Substitutions in a minibinder directed at a bacterial anti-sigma factor antagonist

Target sequence: MNLTARSEGTIKVISVSGFLDAGEVVRFRDEFLVETADENVILLDCSKLEYLDSSGLAALVNIYKNLTARGGKLAICGFSESILRVLKFTKLDRVFTIAEDFEEAKAKLLS

Starting minibinder, 86 residues: HKKSKKKAFKAFKKKLKKKFKEVKKLIKEGEDDEEAKEKVRELLSEILDYWLDFVFFFSEVDESFYGELADILNEVIRLLLKLDDQ

Backbone model:
Amino acid sequence: MNLTARSEGTIKVISVSGFLDAGEVVRFRDEFLVETADENVILLDCSKLEYLDSSGLAALVNIYKNLTARGGKLAICGFSESILRVLKFTKLDRVFTIAEDFEEAKAKLLS
Amino acid sequence: HKKSKKKAFKAFKKKLKKKFKEVKKLIKEGEDDEEAKEKVRELLSEILDYWLDFVFFFSEVDESFYGELADILNEVIRLLLKLDDQ
């Protein structure tokens, strides 16, 4: 799993690649927290995310709750079709702001 | 407050394991039966609903949370995907 960060205007973009599973979730959470500590408008780009299991889902819920508790916003984009099916089964598609691609995610954050 | 959440987590884990054993028994006994397949889908969905309620109720994240439940939940997700592909 690799996590990179950049700014696009007022939006902090966090890109995650590889496998987000039990072996990576602590590192993901810690790196996400460092990169977003002073930011309230976060775009999580999952277009290079290859694998997400139940541990990864719990990590996503954790960062979502922490961010929203401080008044922040999160939009997520680029999930594969198989990951989207997992989100549907877990009903997390009703919790997260999910967009098909980067530009849609930006539009949802700015609206 | 942490000790109370740890006891609740252990009870949640025990209940989840029990429900998943029930599902596996139904899969073994009811294969090739459309009514049994629909029941399995319902039970797997109930396990995920219970898990989601737990995740939102318990905001603390540690190795015990991920490791102790991960195998069961990964298998639940895999089985739901398999049923959806039919």
């Amino acid at each position: 799993m690799n996590l990179t960060a950049r700014s696009e205007g007022t939006i902090k973009v966090i890109s995650v690649s590889g496998f987000l599973d039990a072996g990576e979730v602590v590192r993901f959470r810690d790196e996400f927290l460092v990169e977003t500590a002073d930011e309230n408008v976060i775009l999580l780009d999952c277009s290079k995310l290859e694998y997400l299991d139940s541990s990864g889902l719990a990590a996503l819920v954790n960062i979502y709750k922490n961010l929203t508790a401080r008044g922040g916003k999160l939009a997520i984009c680029g999930f594969s079709e198989s990951i989207l099916r997992v989100l549907k089964f877990t009903k997390l598609d009703r919790v997260f702001t999910i967009a098909e691609d980067f530009e849609e995610a930006k539009a949802k954050l700015l609206s | 407050h942490k000790k109370s959440k740890k006891k609740a987590f252990k009870a949640f884990k025990k209940k989840l394991k029990k429900k998943f054993k029930e599902v596996k028994k139904l899969i073994k006994e009811g294969e090739d039966d459309e009514e049994a397949k629909e029941k399995v889908r319902e039970l797997l969905s109930e396990i995920l609903d219970y898990w989601l309620d737990f995740v939102f109720f318990f905001s603390e994240v540690d190795e015990s949370f991920y490791g102790e439940l991960a195998d069961i939940l990964n298998e639940v997700i895999r089985l739901l995907l398999k049923l959806d592909d039919q």

The site on the anti-sigma factor antagonist is mostly helical. Its nonpolar residues include L57, A58, V61, V86, F89, L92 and V95, and its polar ones include D53, S54, N62, K65, R85 and K91. The binder meets it with its second and third helices and the loop between them. None of these binders has been made or assayed, so all structures and binding effects are computed predictions. Each variant is compared with the reference, the best design up to that point, which is initially the starting sequence.

Variant 1. Following S59→I, the complex is predicted to be less stable. The binder's loop serine makes a backbone hydrogen bond with target N62, whereas the variant cannot be placed reliably. Isoleucine retains the backbone groups, so its branched bulk may instead disturb the loop.

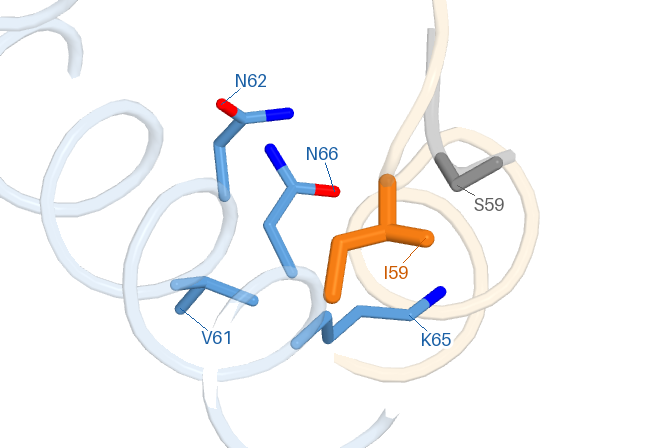
S59→I overlaid on the reference pose near target V61, N62, K65 and N66, with the old side chain gray, the new one orange and target residues blue. In every panel, a dashed line is a polar contact in that particular model; the description keeps to bonds found in a majority of the models.

Variant 2. The I77→T variant's predicted binding underperforms the reference. I77, in the third helix, lies against target S54 and V86, and no dependable pose emerges with threonine. The smaller, more polar side chain probably covers V86 poorly.

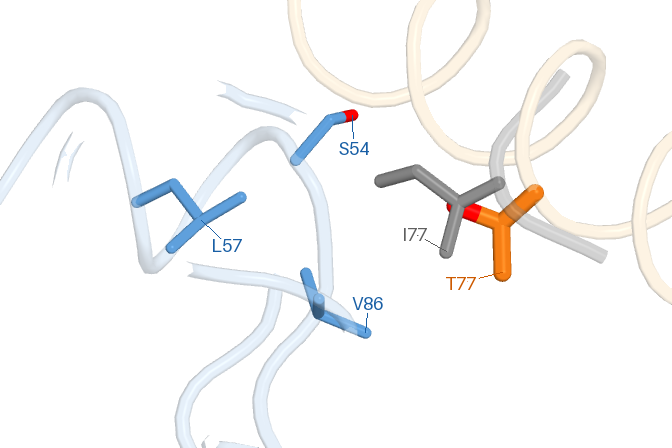
I77→T overlaid on the reference pose, with target S54, L57 and V86.

Variant 3. L48→K is evaluated for its effect on binding, and the prediction is unfavorable. This second-helix leucine rests on target F89 and T90. The variant's placement is uncertain, plausibly because lysine brings a positive charge to a nonpolar contact near target K91.

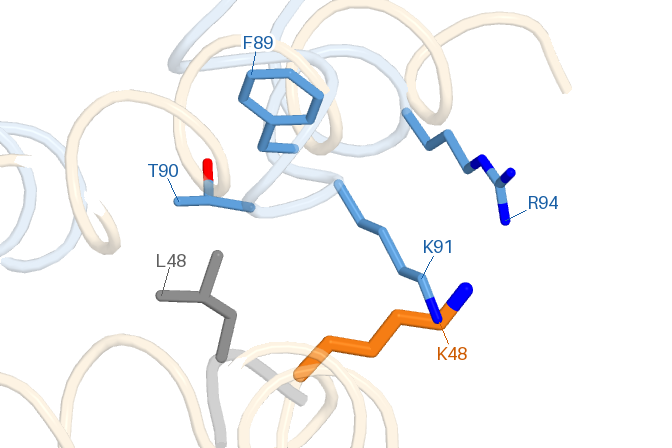
L48→K overlaid on the reference pose, with target F89, T90, K91 and R94.

Variant 4. The substitution D84→N is made, and the computed outcome is a decline in binding. In the third helix, D84 forms a salt bridge with target R85 and touches F89. Asparagine yields no trustworthy pose despite its similar size, suggesting that the negative charge matters.

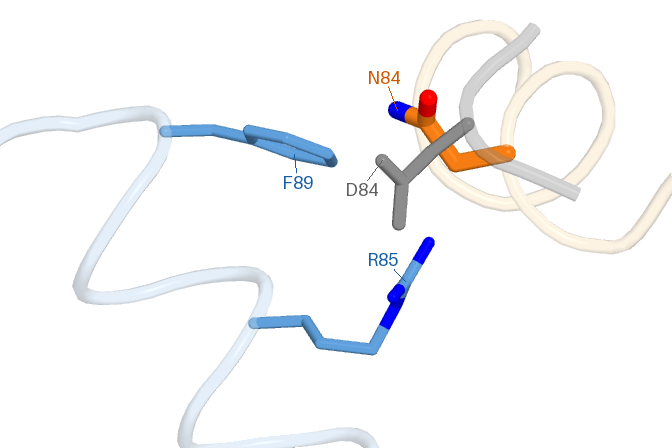
D84→N beside target R85 and F89.

Variant 5. L81→Y is expected to weaken the complex. L81, a turn earlier in the same helix, sits against target R85 and F89 and makes a backbone hydrogen bond with R85. The tyrosine variant has no well-defined position, perhaps because its hydroxyl is hard to accommodate there.

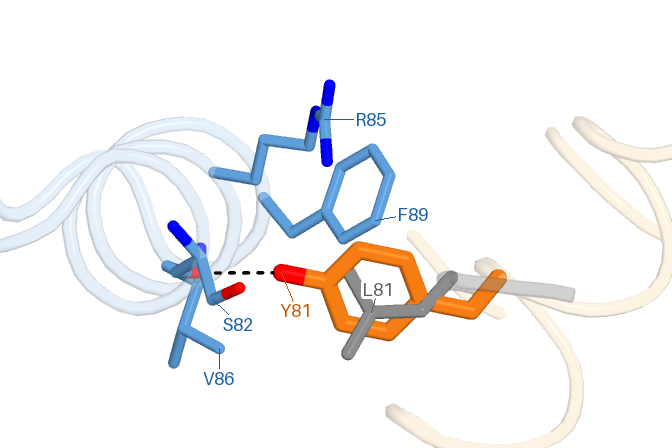
L81→Y among target S82, R85, V86 and F89.

Variant 6. With L80→D, the modelled complex is less stable. Leucine's only partner at this third-helix position is target F89, and the variant finds no reliable pose. A short, charged side chain is presumably a poor match for the phenyl ring.

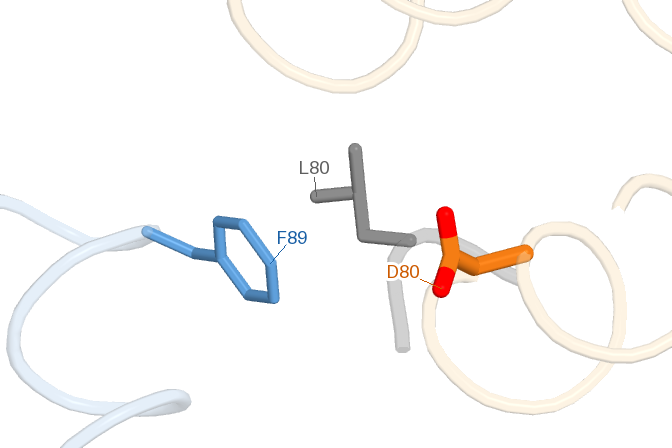
L80→D overlaid on the reference pose, with target F89.

Variant 7. The L80→Y variant falls below the reference in predicted binding. The leucine contact with target F89 again gives way to an uncertain placement. Since both aspartate and tyrosine fare worse, the position appears to prefer a nonpolar side chain of moderate size.

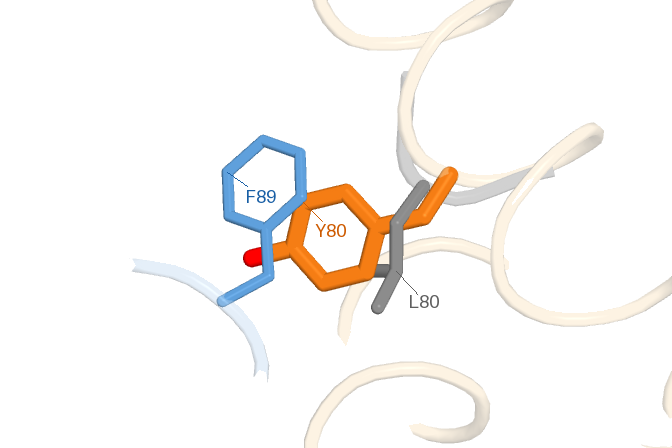
L80→Y beside target F89.

Variant 8. For L48→S, the predicted effect on binding is unfavorable. Serine is probably too small and polar to replace leucine against target F89 and T90, and no convincing pose results. Together with lysine, this points to a need for hydrophobic bulk.

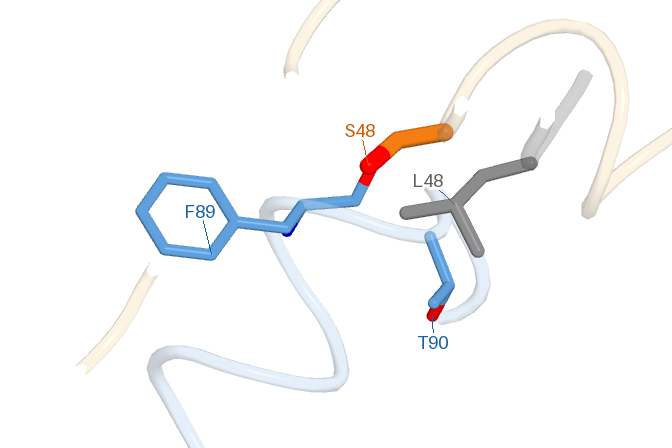
L48→S beside target F89 and T90.

Variant 9. V55→L is introduced, and the computed outcome is a large improvement in binding. Valine, late in the second helix, touches only target V61. Leucine keeps that contact, reaches A58 and makes a backbone hydrogen bond with K65. Elsewhere, binder F58 gains a backbone hydrogen bond with K65 and binder E63 meets target V26, while S59 loses its bond with N62. The longer side chain probably fills the nonpolar surface better, and leucine also suits helices better than valine. This variant becomes the reference.

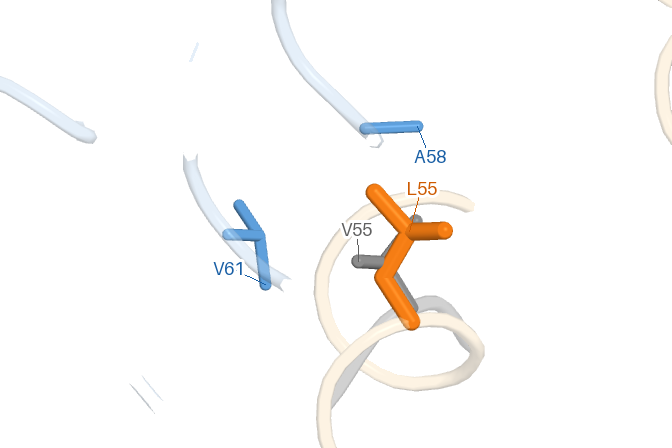
V55→L beside target A58 and V61.

Variant 10. I77→T, now combined with L55, is expected to weaken the complex greatly. Isoleucine's packing against target S54 and V86 is once more replaced by an unresolved pose. The gain at position 55 apparently cannot compensate for a smaller, polar residue here.

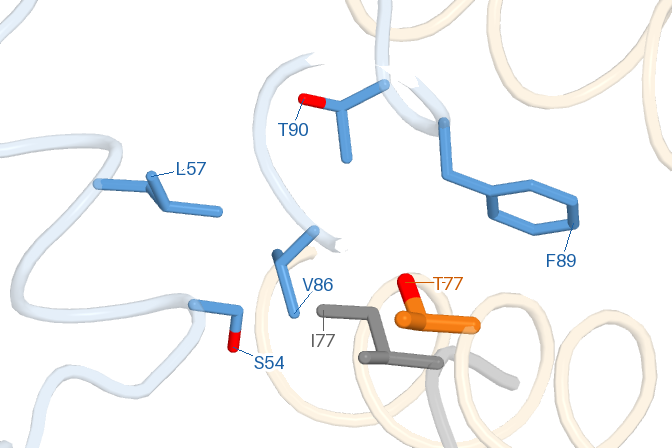
I77→T among target S54, L57, V86, F89 and T90.

Variant 11. Following E63→D, the complex is predicted to be about equally stable. Glutamate, early in the third helix, touches target V26, whereas the shorter aspartate forms a salt bridge with R29. The two interactions may be of similar value, and the reference retains E63.

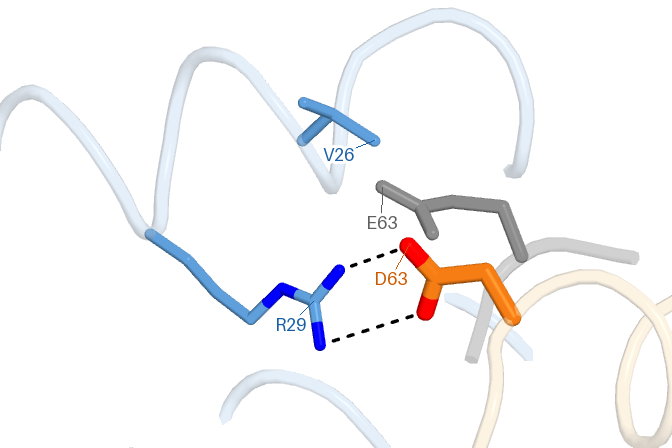
E63→D beside target V26 and R29.

Variant 12. The L48→I variant's predicted binding parallels the reference. Leucine contacts target F89 and T90, and isoleucine shifts to T90 and K91. Binder S45 also gains a hydrogen bond with K91, and binder I77 reaches T90. Unlike lysine and serine, isoleucine preserves hydrophobic bulk, which probably explains the tolerance. L48 is kept.

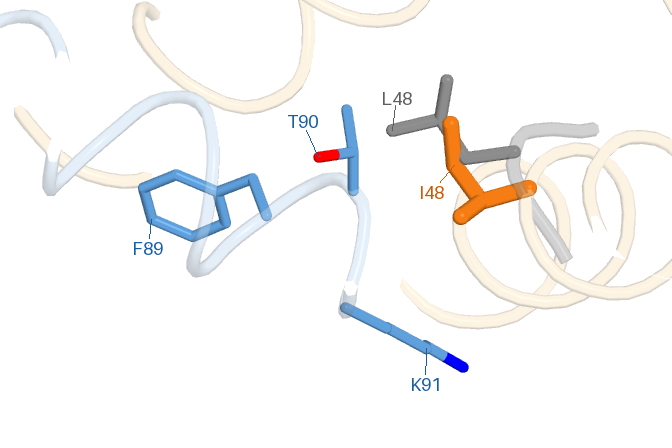
L48→I beside target F89, T90 and K91.

Variant 13. F58→G is assessed, and the prediction for binding is unfavorable. The loop phenylalanine makes a backbone hydrogen bond with target K65, while glycine holds no lasting contact. Packing against target T90 also passes from binder L48 to L52. Glycine may leave the loop too flexible to maintain the bond.

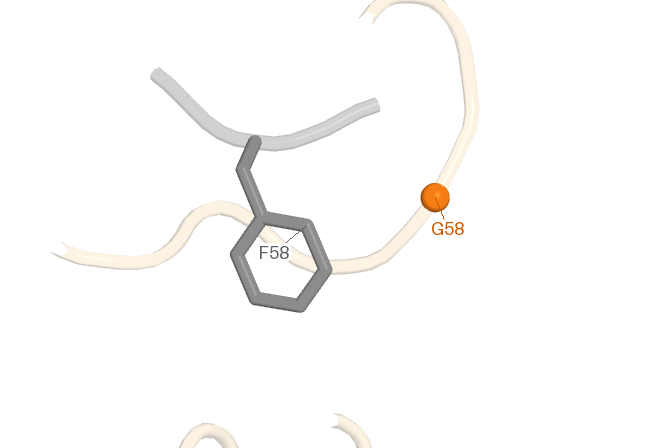
F58→G, with the previous binder overlaid on the new pose and no target residue near enough to be drawn.

Variant 14. The binder receives F56→Y, and the computed outcome is a steep decline in binding. At the end of the second helix, F56 nestles among target V61, Y64, K65, L92 and V95, with a backbone hydrogen bond to K65. The variant cannot be positioned with confidence. Tyrosine adds only a hydroxyl, so this largely hydrophobic pocket probably lacks the room or a partner for it.

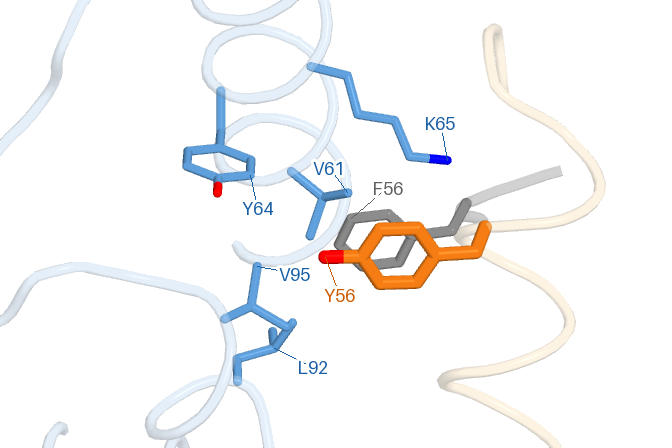
F56→Y among target V61, Y64, K65, L92 and V95.

Variant 15. N74→L is expected to weaken the complex substantially. This third-helix asparagine touches target D53 and hydrogen bonds with both the side chain and backbone of S54. Leucine is similar in size but has no groups to make these bonds, a likely reason that no credible pose is found.

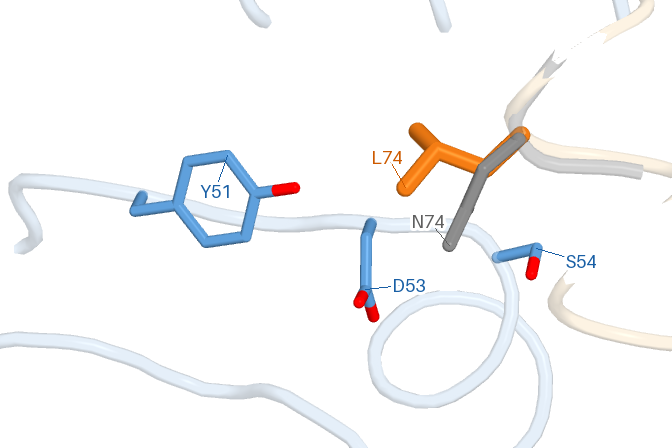
N74→L overlaid on the reference pose, with target Y51, D53 and S54.

Variant 16. Following L73→V, the complex is predicted to be more stable. Both residues lie against target S54 from the third helix, so the contacts do not explain the gain. The shorter side chain may simply fit more comfortably. This variant becomes the reference, carrying L55 forward.

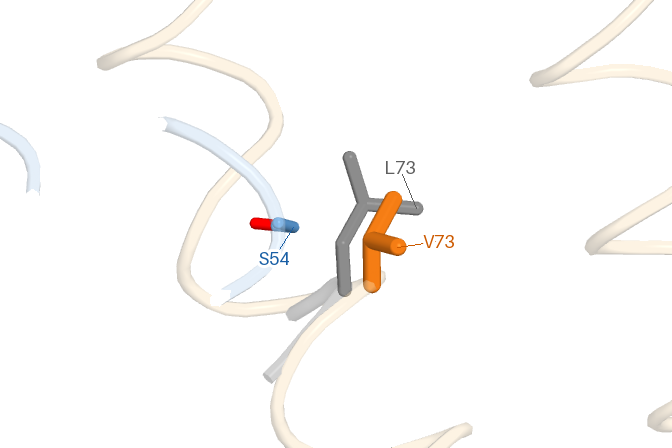
L73→V beside target S54.

Variant 17. The L81→F variant roughly matches the reference in predicted binding. Phenylalanine keeps the packing against target R85 and F89 and adds V86, but loses the backbone hydrogen bond with R85. A ring therefore seems acceptable, which implicates the hydroxyl in the earlier tyrosine result, although the two were made on different references. L81 is retained.

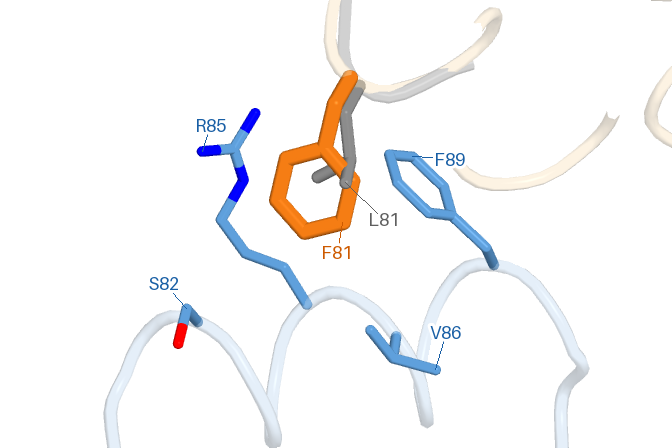
L81→F among target S82, R85, V86 and F89.

The best design is variant 16, which combines V55→L and L73→V. It has a confidently modelled interface and is predicted to bind far better than the starting design.

Final sequence: HKKSKKKAFKAFKKKLKKKFKEVKKLIKEGEDDEEAKEKVRELLSEILDYWLDFLFFFSEVDESFYGELADIVNEVIRLLLKLDDQ

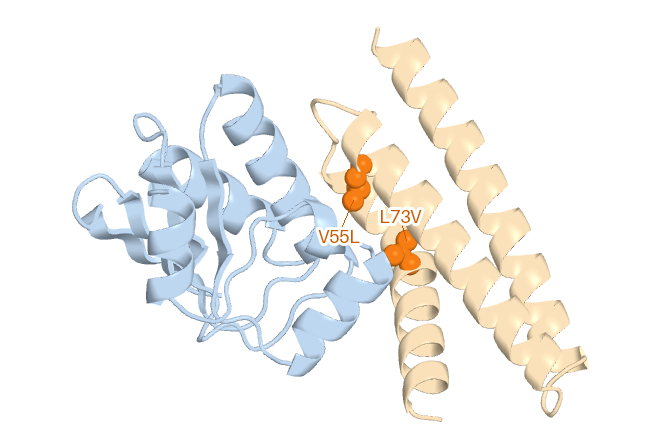
The whole final complex, with the target pale blue, the binder pale orange and the side chains changed by V55→L and L73→V as orange spheres.

For this target, the predictions favor closely fitted hydrophobic side chains in two regions. In the first, binder L55 covers target A58 and V61, while F56 occupies the pocket formed by V61, Y64, K65 and V95. In the second, around target V86, F89 and T90, the binder is best served by leucine or isoleucine at 48, isoleucine at 77, leucine at 80, and leucine or phenylalanine at 81. Beside target S54, valine is preferred to leucine at binder position 73.

The predictions also favor specific polar partners: binder N74 for hydrogen bonding with target S54, and the charge of D84 opposite R85. Either acidic residue serves at position 63, near target R29. The substitutions to avoid are charged or small polar residues at the hydrophobic contacts, tyrosine at 56, 80 or 81, leucine at 74, asparagine at 84 and, in the binder's loop, glycine at 58 or isoleucine at 59.